# A helical minibinder on a sheet of serines and valines

The target was a flowering-plant (Mesangiospermae) member of the 60S acidic ribosomal protein family, possibly a single domain of it.

Target sequence: MGVFSFVCKSKGGEWTAKQHEGDLEASASSTYDLQRKLVQTALSADSSGGVQSSFSLVSPTSAVFVVVIGGGGGGGFAAGGGREEEGRI

Starting design, an 89-residue minibinder: SKKYSEEQLEEIRIRAEIKMHEYILMNPKDFNPGEIAQPTVDGDIETWTIRGKKGKILNVTLDLSMATLLLETNDGEELYYDLDVSDLQ

A model of the two together, with the target as the first chain:
Amino acid sequence: MGVFSFVCKSKGGEWTAKQHEGDLEASASSTYDLQRKLVQTALSADSSGGVQSSFSLVSPTSAVFVVVIGGGGGGGFAAGGGREEEGRI
Amino acid sequence: SKKYSEEQLEEIRIRAEIKMHEYILMNPKDFNPGEIAQPTVDGDIETWTIRGKKGKILNVTLDLSMATLLLETNDGEELYYDLDVSDLQ
Repeated sequence: MGVFSFVCKSKGGEWTAKQHEGDLEASASSTYDLQRKLVQTALSADSSGGVQSSFSLVSPTSAVFVVVIGGGGGGGFAAGGGREEEGRI
Repeated sequence: SKKYSEEQLEEIRIRAEIKMHEYILMNPKDFNPGEIAQPTVDGDIETWTIRGKKGKILNVTLDLSMATLLLETNDGEELYYDLDVSDLQ
């Protein structure tokens, strides 16, 4: 089971992600494309099972994306199948 | 009581968001699938809402160098996790 957590930032119409407590990185022009790239990057590092992921905006220009591979949850999401929901209090 | 800068509060929120999403993805039976909450941070207490449930960060104190994350499961059970924030001191 692998857990991959990313901090994502937006600048100038481009999203970049850096792994929390790790060295993986990616960038894309949309959060959808970024999520797809990050899942593929995680799968290249750990191919032990199905993919579960969660994307959450922290601010208009920052987000968290977490990928769990081989977590045993039973229901797999395909890359990009995650749900985006925004609610700030 | 300690007051945190906006930068410190955002970092605490990011770490709490990471831990919350990691836990939810690894424990799907304890939370509604597909529900994502956005936390709100104030100086002493942060409250999150996961659809129909709440997660919150209770307090950050200098003498503990920790923030305590409180998650509420589908069954109303309260789960407590400590987030290390000593590097922000």

All structures and binding changes were computed rather than measured, each outcome reflecting a prediction about that variant's interface.

The starting binder laid its first helix across the target's strands. Near one end, binder Arg13 rested on target Val58, Ile14 on Val7 and Val58, Glu17 on Val64, and Ile18 on His20 and Val64. Further along, binder His21 and Glu22 hydrogen-bonded to target Ser54 and Ser5, respectively. Binder Leu25 covered target Gln52, Ser53, Ser54, Val66 and Val68.

Each candidate was made from, and compared with, the best design up to that point, called the parent.

## 1. E17H

Binder Glu17, in the first helix, lay against target Val64. Its replacement by histidine was predicted to be advantageous, and the candidate became the parent.

His17 kept that contact, reached target Val58 and hydrogen-bonded to target Ser56. The pose shifted, and binder Glu10 gained a hydrogen bond to target Ser59. An imidazole probably suited this mixed surface better than a carboxylate because it can both cover valines and engage a hydroxyl.

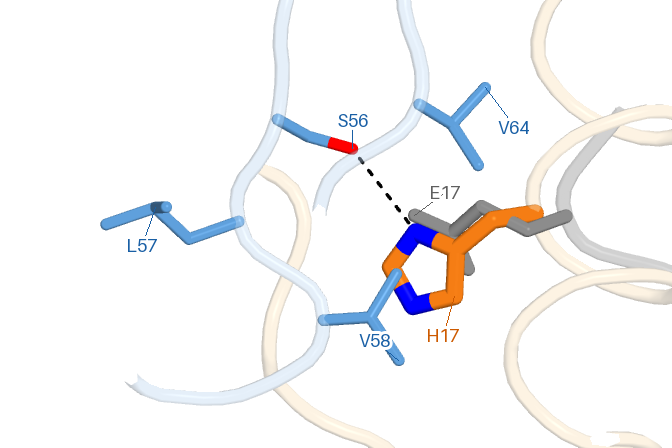
E17H near target Ser56, Val58 and Val64, with the old side chain gray, the new one orange and the target's residues blue. In every panel, a dashed line is a polar contact in that particular model; the text follows the consensus of the predictions, so the two can differ.

## 2. P28W

Binder Pro28, a loop residue that only grazed target Phe77, was replaced by tryptophan. The change was predicted to be severely damaging, and the parent was kept.

The binder could no longer be placed reliably. Proline restricts the backbone, so the loop may have needed its stiffness, or may have lacked room for an indole.

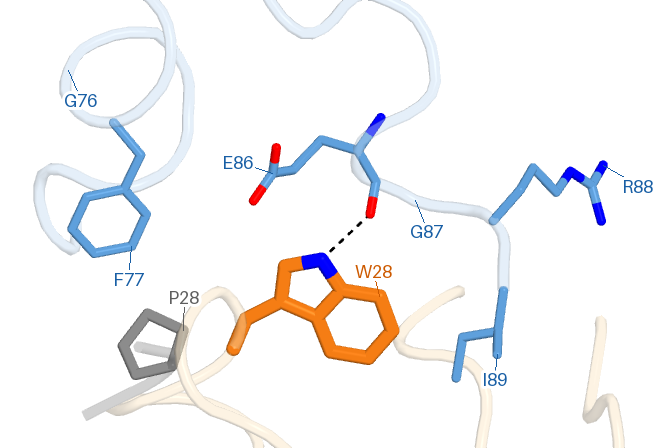
P28W beside target Phe77, Glu86 and Arg88.

## 3. I18A and H21I

Two helix residues changed together. Binder Ile18 had touched target His20 and Val64, while binder His21 had hydrogen-bonded to target Ser54 and Ser56 and leaned on Val66. The pair was predicted to be highly damaging and was dropped.

No dependable pose emerged. Alanine removed nonpolar bulk and isoleucine removed side-chain hydrogen bonding, but their shares of the harm could not be separated.

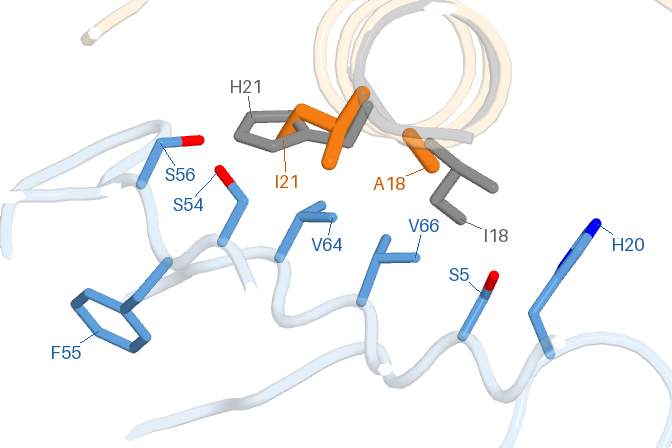
I18A and H21I laid onto the parent's pose, near target His20, Ser54, Ser56, Val64 and Val66.

## 4. I24D

Aspartate replaced binder Ile24, a helix residue in contact with target Phe77. This was predicted to be very damaging, so isoleucine stayed.

The complex was too uncertain for contacts to be read. A short, charged side chain is a poor partner for a phenyl ring, and aspartate also tends to weaken helices; either could have contributed.

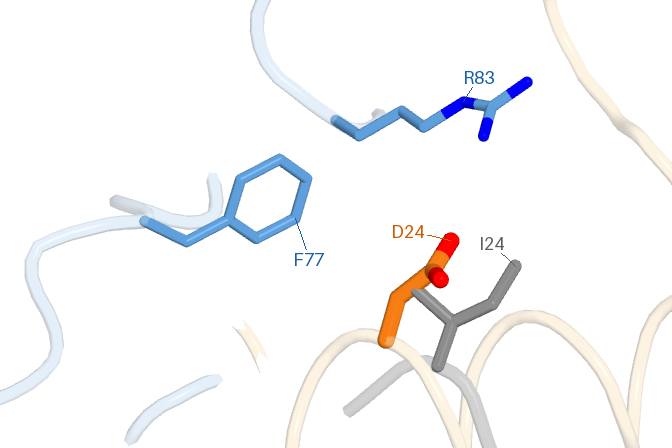
I24D with target Phe77 and Arg83.

## 5. I14L

Binder Ile14, lying on target Val7 and Val58, was exchanged for its isomer leucine. The replacement was predicted to be tolerated, with no clear gain, and was not carried forward.

Leu14 kept both valines and also met target Ser62, Ala63 and Val64. Binder Arg15 reached target His20, and binder His21 reached target Val64. Either aliphatic side chain apparently served this patch, and the extra contacts added no evident benefit.

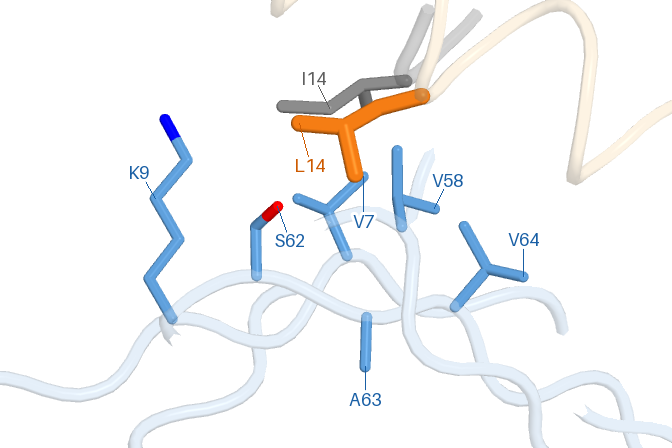
I14L among target Val7, Val58, Ser62, Ala63 and Val64.

## 6. I18N

Binder Ile18, the helix residue against target His20 and Val64, became asparagine. The predicted effect was strongly damaging, and the parent stood.

The candidate had no trustworthy placement. Because this replacement came alone, it suggested that position 18 needed a substantial nonpolar side chain, a reading consistent with the earlier pair containing alanine. An amide pressed against valine would give up water without gaining a partner.

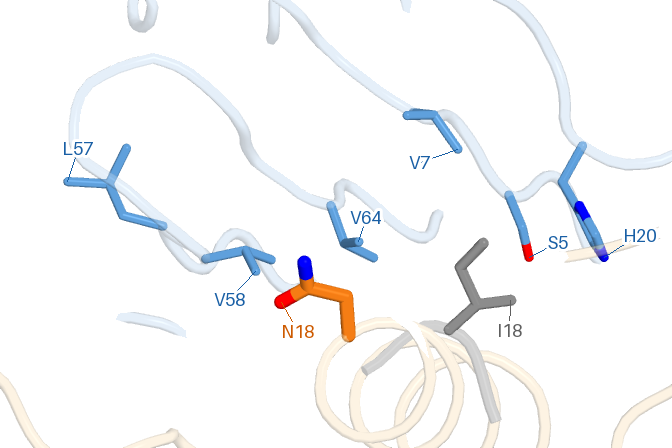
I18N laid onto the parent's pose, near target Val7, His20 and Val64.

## 7. E22D and L25F

In the helix, binder Glu22 had touched target Val3 and Val66 and hydrogen-bonded to Ser5. Binder Leu25 had sat among target Ser53, Ser54, Val66, Val68 and Phe77. Shortening the first while enlarging the second was predicted to be severely damaging, and neither change was kept.

The binding geometry was left unresolved. Aspartate may have fallen short of its partners, or the phenyl ring may have crowded its site.

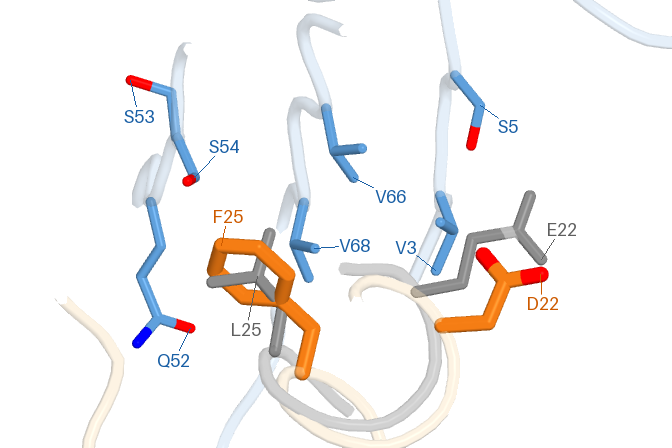
E22D and L25F facing target Val3, Ser5, Ser54, Val66 and Val68.

## 8. H21Y

Tyrosine took the place of binder His21, which had hydrogen-bonded to target Ser54 and Ser56. It was predicted to be tolerated, leaving the parent unchanged.

In a shifted pose, Tyr21 lay against both serines and target Val66 without those bonds. Contact from the broad ring may have offset their loss, so hydrogen bonding at this position did not appear indispensable.

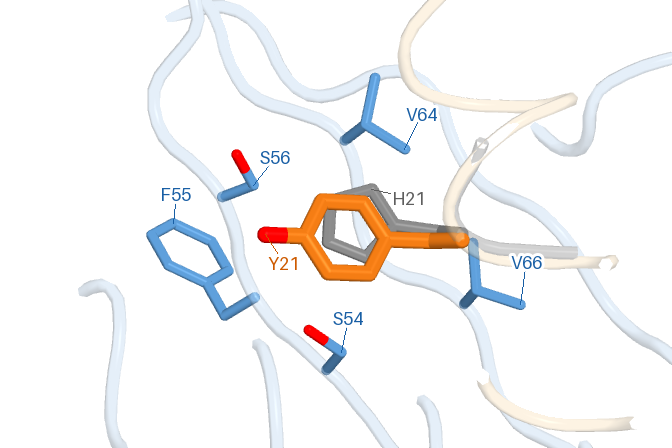
H21Y over target Ser54, Ser56 and Val66.

## 9. H21N and E22T

Neighboring helix residues were replaced: binder His21, bonded to target Ser54 and Ser56, and binder Glu22, bonded to target Ser5 and resting on Val3 and Val66. Together the replacements were predicted to be advantageous, and both entered the parent.

Asn21 preserved the histidine's bonds and packing, whereas Thr22 only brushed the glutamate's former partners. The pose moved, and binder Glu10 lost its bond to target Ser59. Smaller side chains may have let the helix settle more comfortably, although neither could be credited alone.

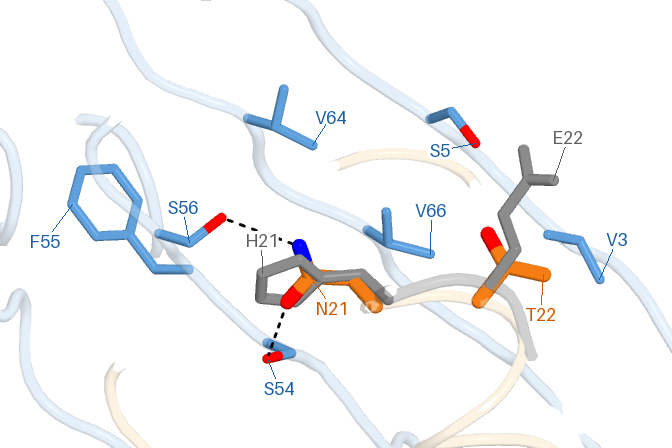
H21N and E22T with target Val3, Ser5, Ser54, Ser56 and Val66.

## 10. T61N

Binder Thr61, in the third strand, had no lasting contact with the target. Asparagine there was predicted to be highly damaging and was discarded.

No reliable complex was obtained, and interface contacts offered no explanation. Threonine favors strands far more than asparagine does, so the binder's own fold may have suffered.

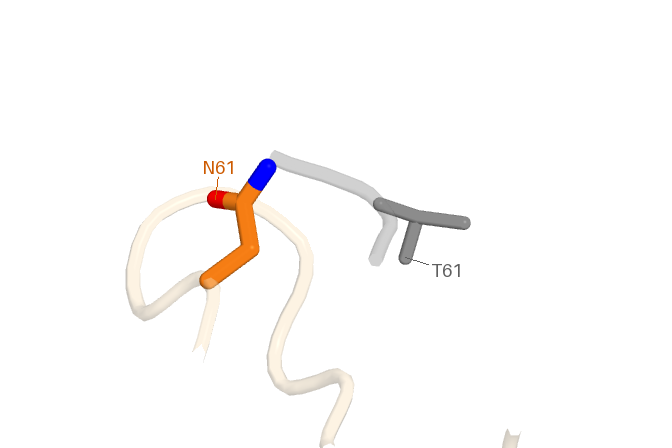
T61N laid onto the parent's pose, with no target residue close enough to draw.

## 11. L25N and P33Q

Binder Leu25 had covered target Gln52, Ser53, Ser54, Val66 and Val68, while binder Pro33, in a loop, had scarcely met target Glu85. Placing amides at both positions was predicted to be tolerated, and the parent was retained.

As the pose shifted, Asn25 stayed against target Gln52, Ser53 and Val68 and hydrogen-bonded to Ser54 and the backbone of Val66. Binder Gln33 skimmed target Ser53, and binder Asn21 lost its packing against target Ser54. New polar bonds plausibly compensated for reduced nonpolar contact.

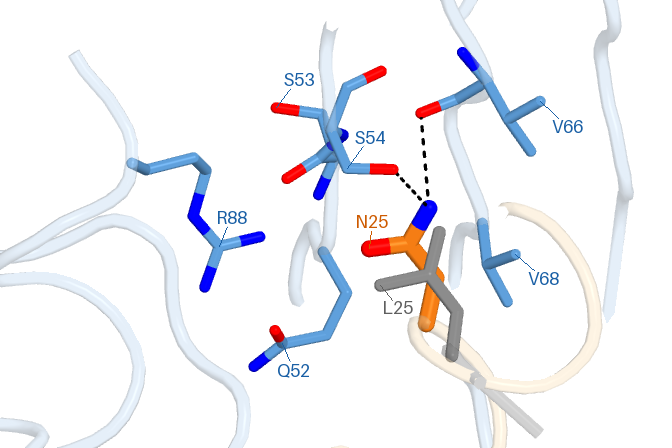
L25N among target Gln52, Ser53, Ser54, Val66 and Val68.

## 12. R13E and K29E

Two positive charges on the binder were reversed: Arg13, which lay on target Val58, and Lys29, a loop residue without a regular target partner. The combination was predicted to be damaging and was set aside.

Glu13 hardly reached target Val58 in the shifted pose, although binder Leu25 gained target Phe77. Losing arginine's long aliphatic stem may have mattered, as may the overall change in charge; the pair did not distinguish these causes.

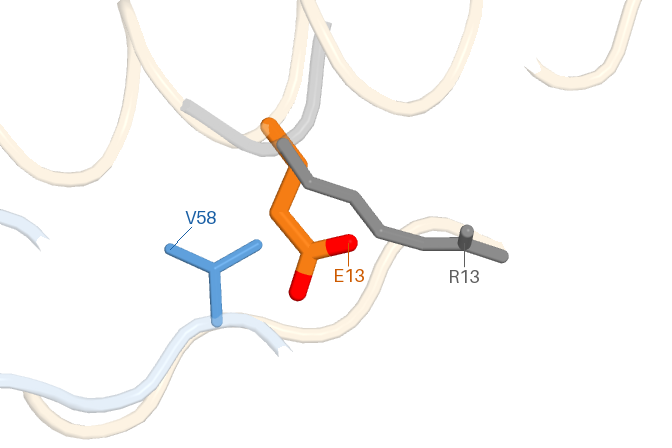
R13E beside target Val58.

## 13. E35G

Glycine replaced binder Glu35, a loop residue with no persistent target contact. Predicted to be damaging, the replacement was not adopted.

Gly35 likewise found no steady partner, but the pose moved and binder Arg13 left target Val58. The effect was presumably indirect, perhaps arising from a more flexible loop.

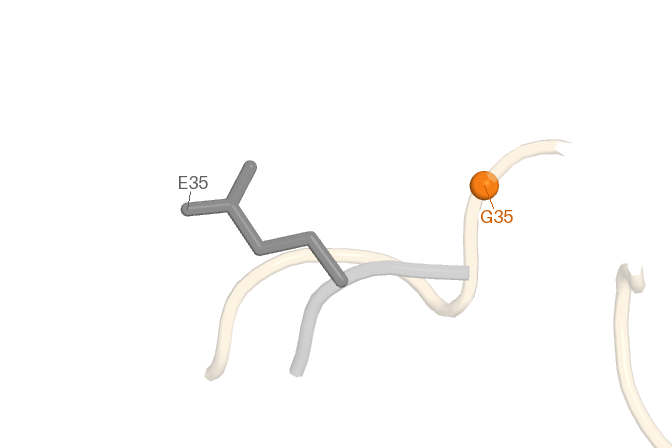
E35G with the old binder laid onto the new pose and no target residue near enough to draw.

## 14. N21Q

Binder Asn21 had hydrogen-bonded to target Ser54 and Ser56 and touched Val66. Lengthening it by a methylene group was predicted to be damaging, so asparagine remained.

In an altered pose, Gln21 kept the bond to target Ser54 but merely rested against Ser56 and Val66. Since the amide was unchanged, the loss probably came from reach and geometry.

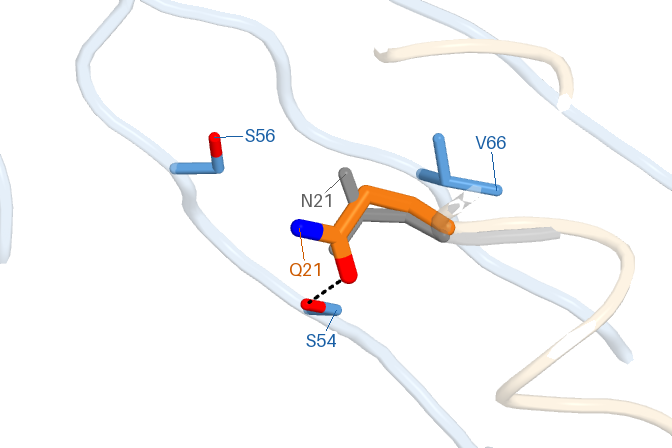
N21Q with the old binder laid onto the new pose, near target Ser54, Ser56 and Val66.

## 15. L25Y

Binder Leu25, seated on target Gln52 through Ser54 and on Val66 and Val68, became tyrosine. This candidate was predicted to be very damaging to binding and went no further.

Its position on the target was uncertain. Both candidates with an aromatic residue here fared badly, while the one with asparagine held level, suggesting a limit on size or shape more than a demand for hydrophobicity.

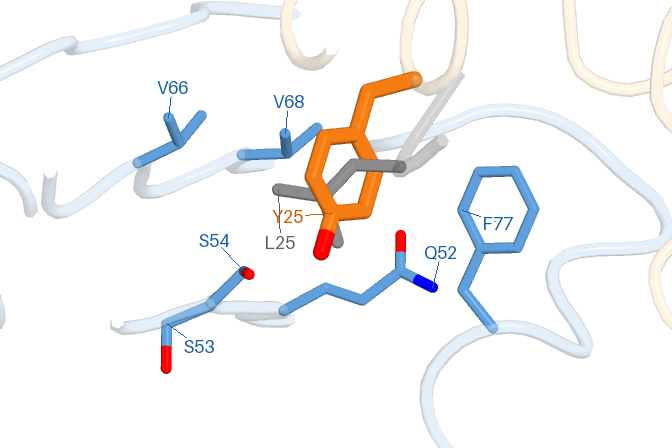
L25Y near target Gln52, Ser54, Val66, Val68 and Phe77.

## 16. N21L

Leucine, similar in outline but nonpolar, replaced binder Asn21, the hydrogen-bond partner of target Ser54 and Ser56. The exchange was predicted to be strongly damaging, and the parent was kept.

The pose shifted, and Leu21 contacted target Ser54, Ser56, Val64 and Val66 without hydrogen bonds. It probably covered the hydroxyls while offering neither a polar partner nor the flat ring that may have compensated with tyrosine.

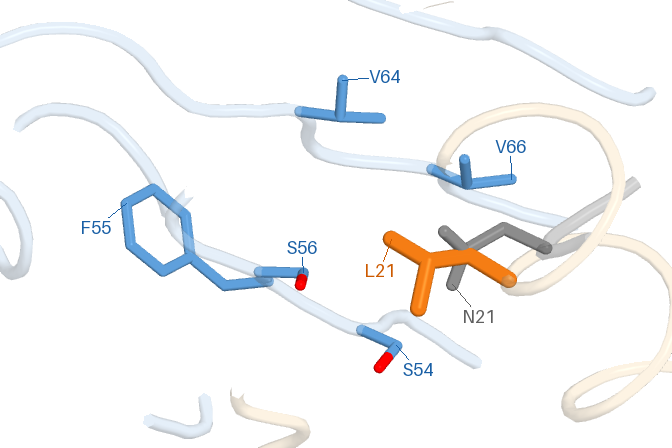
N21L against target Ser54, Ser56, Val64 and Val66.

## 17. L70S

Binder Leu70, in the fourth strand, made no sustained contact with the target. Serine in its place was predicted to be highly advantageous, and this candidate became the parent.

Ser70 had no steady target contact either, but the pose shifted. Binder Asn21 gained a hydrogen bond to the backbone of target Phe55, binder Pro33 met target Gln52, and binder Gly34 bonded backbone to backbone with target Ser53. Binder Met26 lost target Val68. A rearrangement within the binder may have brought its loop alongside the target strand, though the contacts did not reveal how.

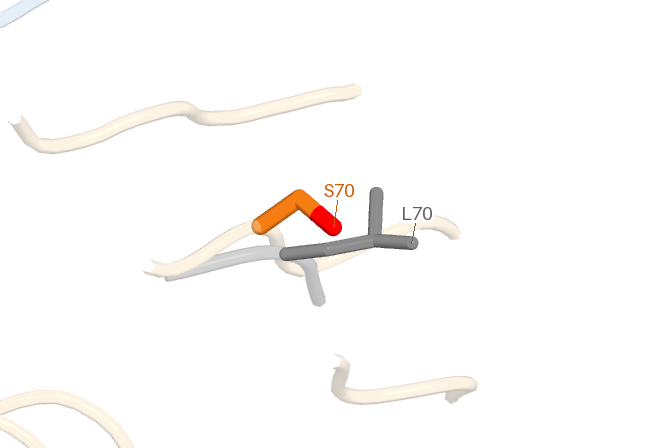
L70S with the old binder laid onto the new pose and no target residue within drawing range.

## 18. E10V and K19N

In the first helix, binder Glu10 had hydrogen-bonded to target Ser62, and binder Lys19 had lightly touched target Glu86. Replacing both was predicted to be tolerated, and the parent did not change.

The binder took a different pose, with Val10 just reaching target Val7 and Asn19 lacking a steady partner. Neither original contact seemed essential, although the new pose complicated the comparison.

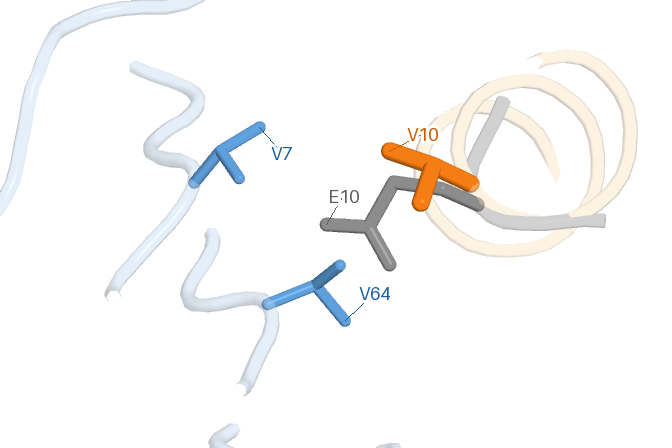
E10V with the old binder laid onto the new pose, near target Val7 and Val64.

## 19. I14L and N21H

Binder Ile14 had rested on target Val7 and Val58, and binder Asn21 had bonded to target Ser54, Ser56 and the Phe55 backbone. The double replacement was predicted to be damaging and was not retained.

Leu14 again extended to target Ser62, Ala63 and Val64. His21 bonded to both serines but missed the backbone. In the shifted pose, gains included a salt bridge from binder Glu11 to target Lys9, but binder His17 lost its bond to target Ser56, and binder Arg13 and Pro33 left target Val58 and Gln52. Because I14L had been neutral in an earlier parent, histidine was the likelier cause, though it was not isolated.

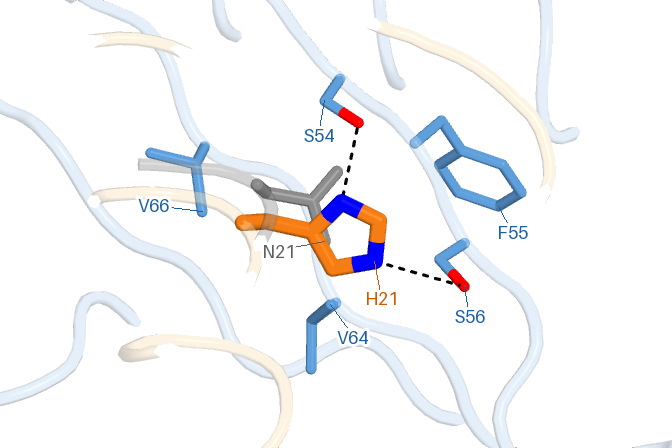
N21H beside target Ser54, Phe55, Ser56 and Val66.

## The resulting design

Candidate 17 was the best overall, carrying E17H, H21N, E22T and L70S. Together these were predicted to be highly advantageous relative to the start, and the interface was modelled with confidence.

Final sequence: SKKYSEEQLEEIRIRAHIKMNTYILMNPKDFNPGEIAQPTVDGDIETWTIRGKKGKILNVTLDLSMATLSLETNDGEELYYDLDVSDLQ

Beyond the helix, binder Gly34 and Ile36 formed main-chain hydrogen bonds with the target strand bearing Ser53 and Phe55, and binder Glu35 lay on target Phe55. In the binder's fifth strand, Tyr80 and Asp82 paired through their backbones with target Glu84 and Glu86.

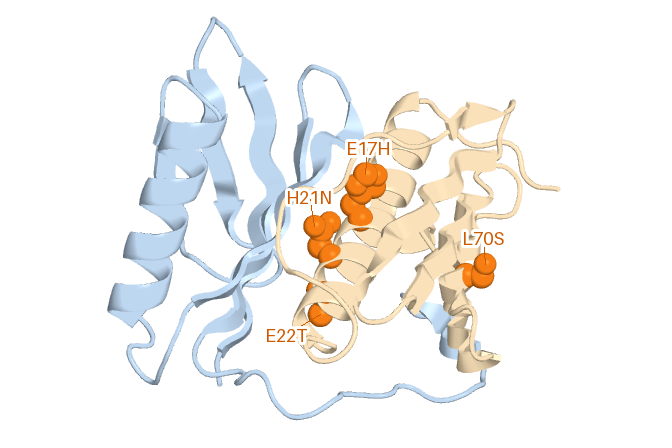
The whole final complex, with the target pale blue, the binder pale orange and side chains that differ from the start as orange spheres.

## What the target appeared to want

The predictions favored a helix presenting positions 13, 14, 17, 18, 21 and 25 to the target's sheet. Over the valines they favored aliphatic side chains: isoleucine or leucine at binder position 14 and isoleucine at 18, with Arg13 alongside. Facing the serines they favored histidine at 17 and a compact asparagine at 21, accompanied by threonine at 22. Position 25 suited a medium-sized residue, either leucine or, in one paired replacement, asparagine. The best model also paired the binder's loop at 34 to 36 with the target backbone, an arrangement that accompanied serine at 70.

The predictions disfavored asparagine at 18, glutamine or leucine at 21, aspartate at 24 and candidates with aromatic rings at 25, as well as the joint charge reversal at 13 and 29. They also favored keeping binder Pro28, Glu35 and Thr61, whose replacements were costly even though these residues had little or no target contact when changed.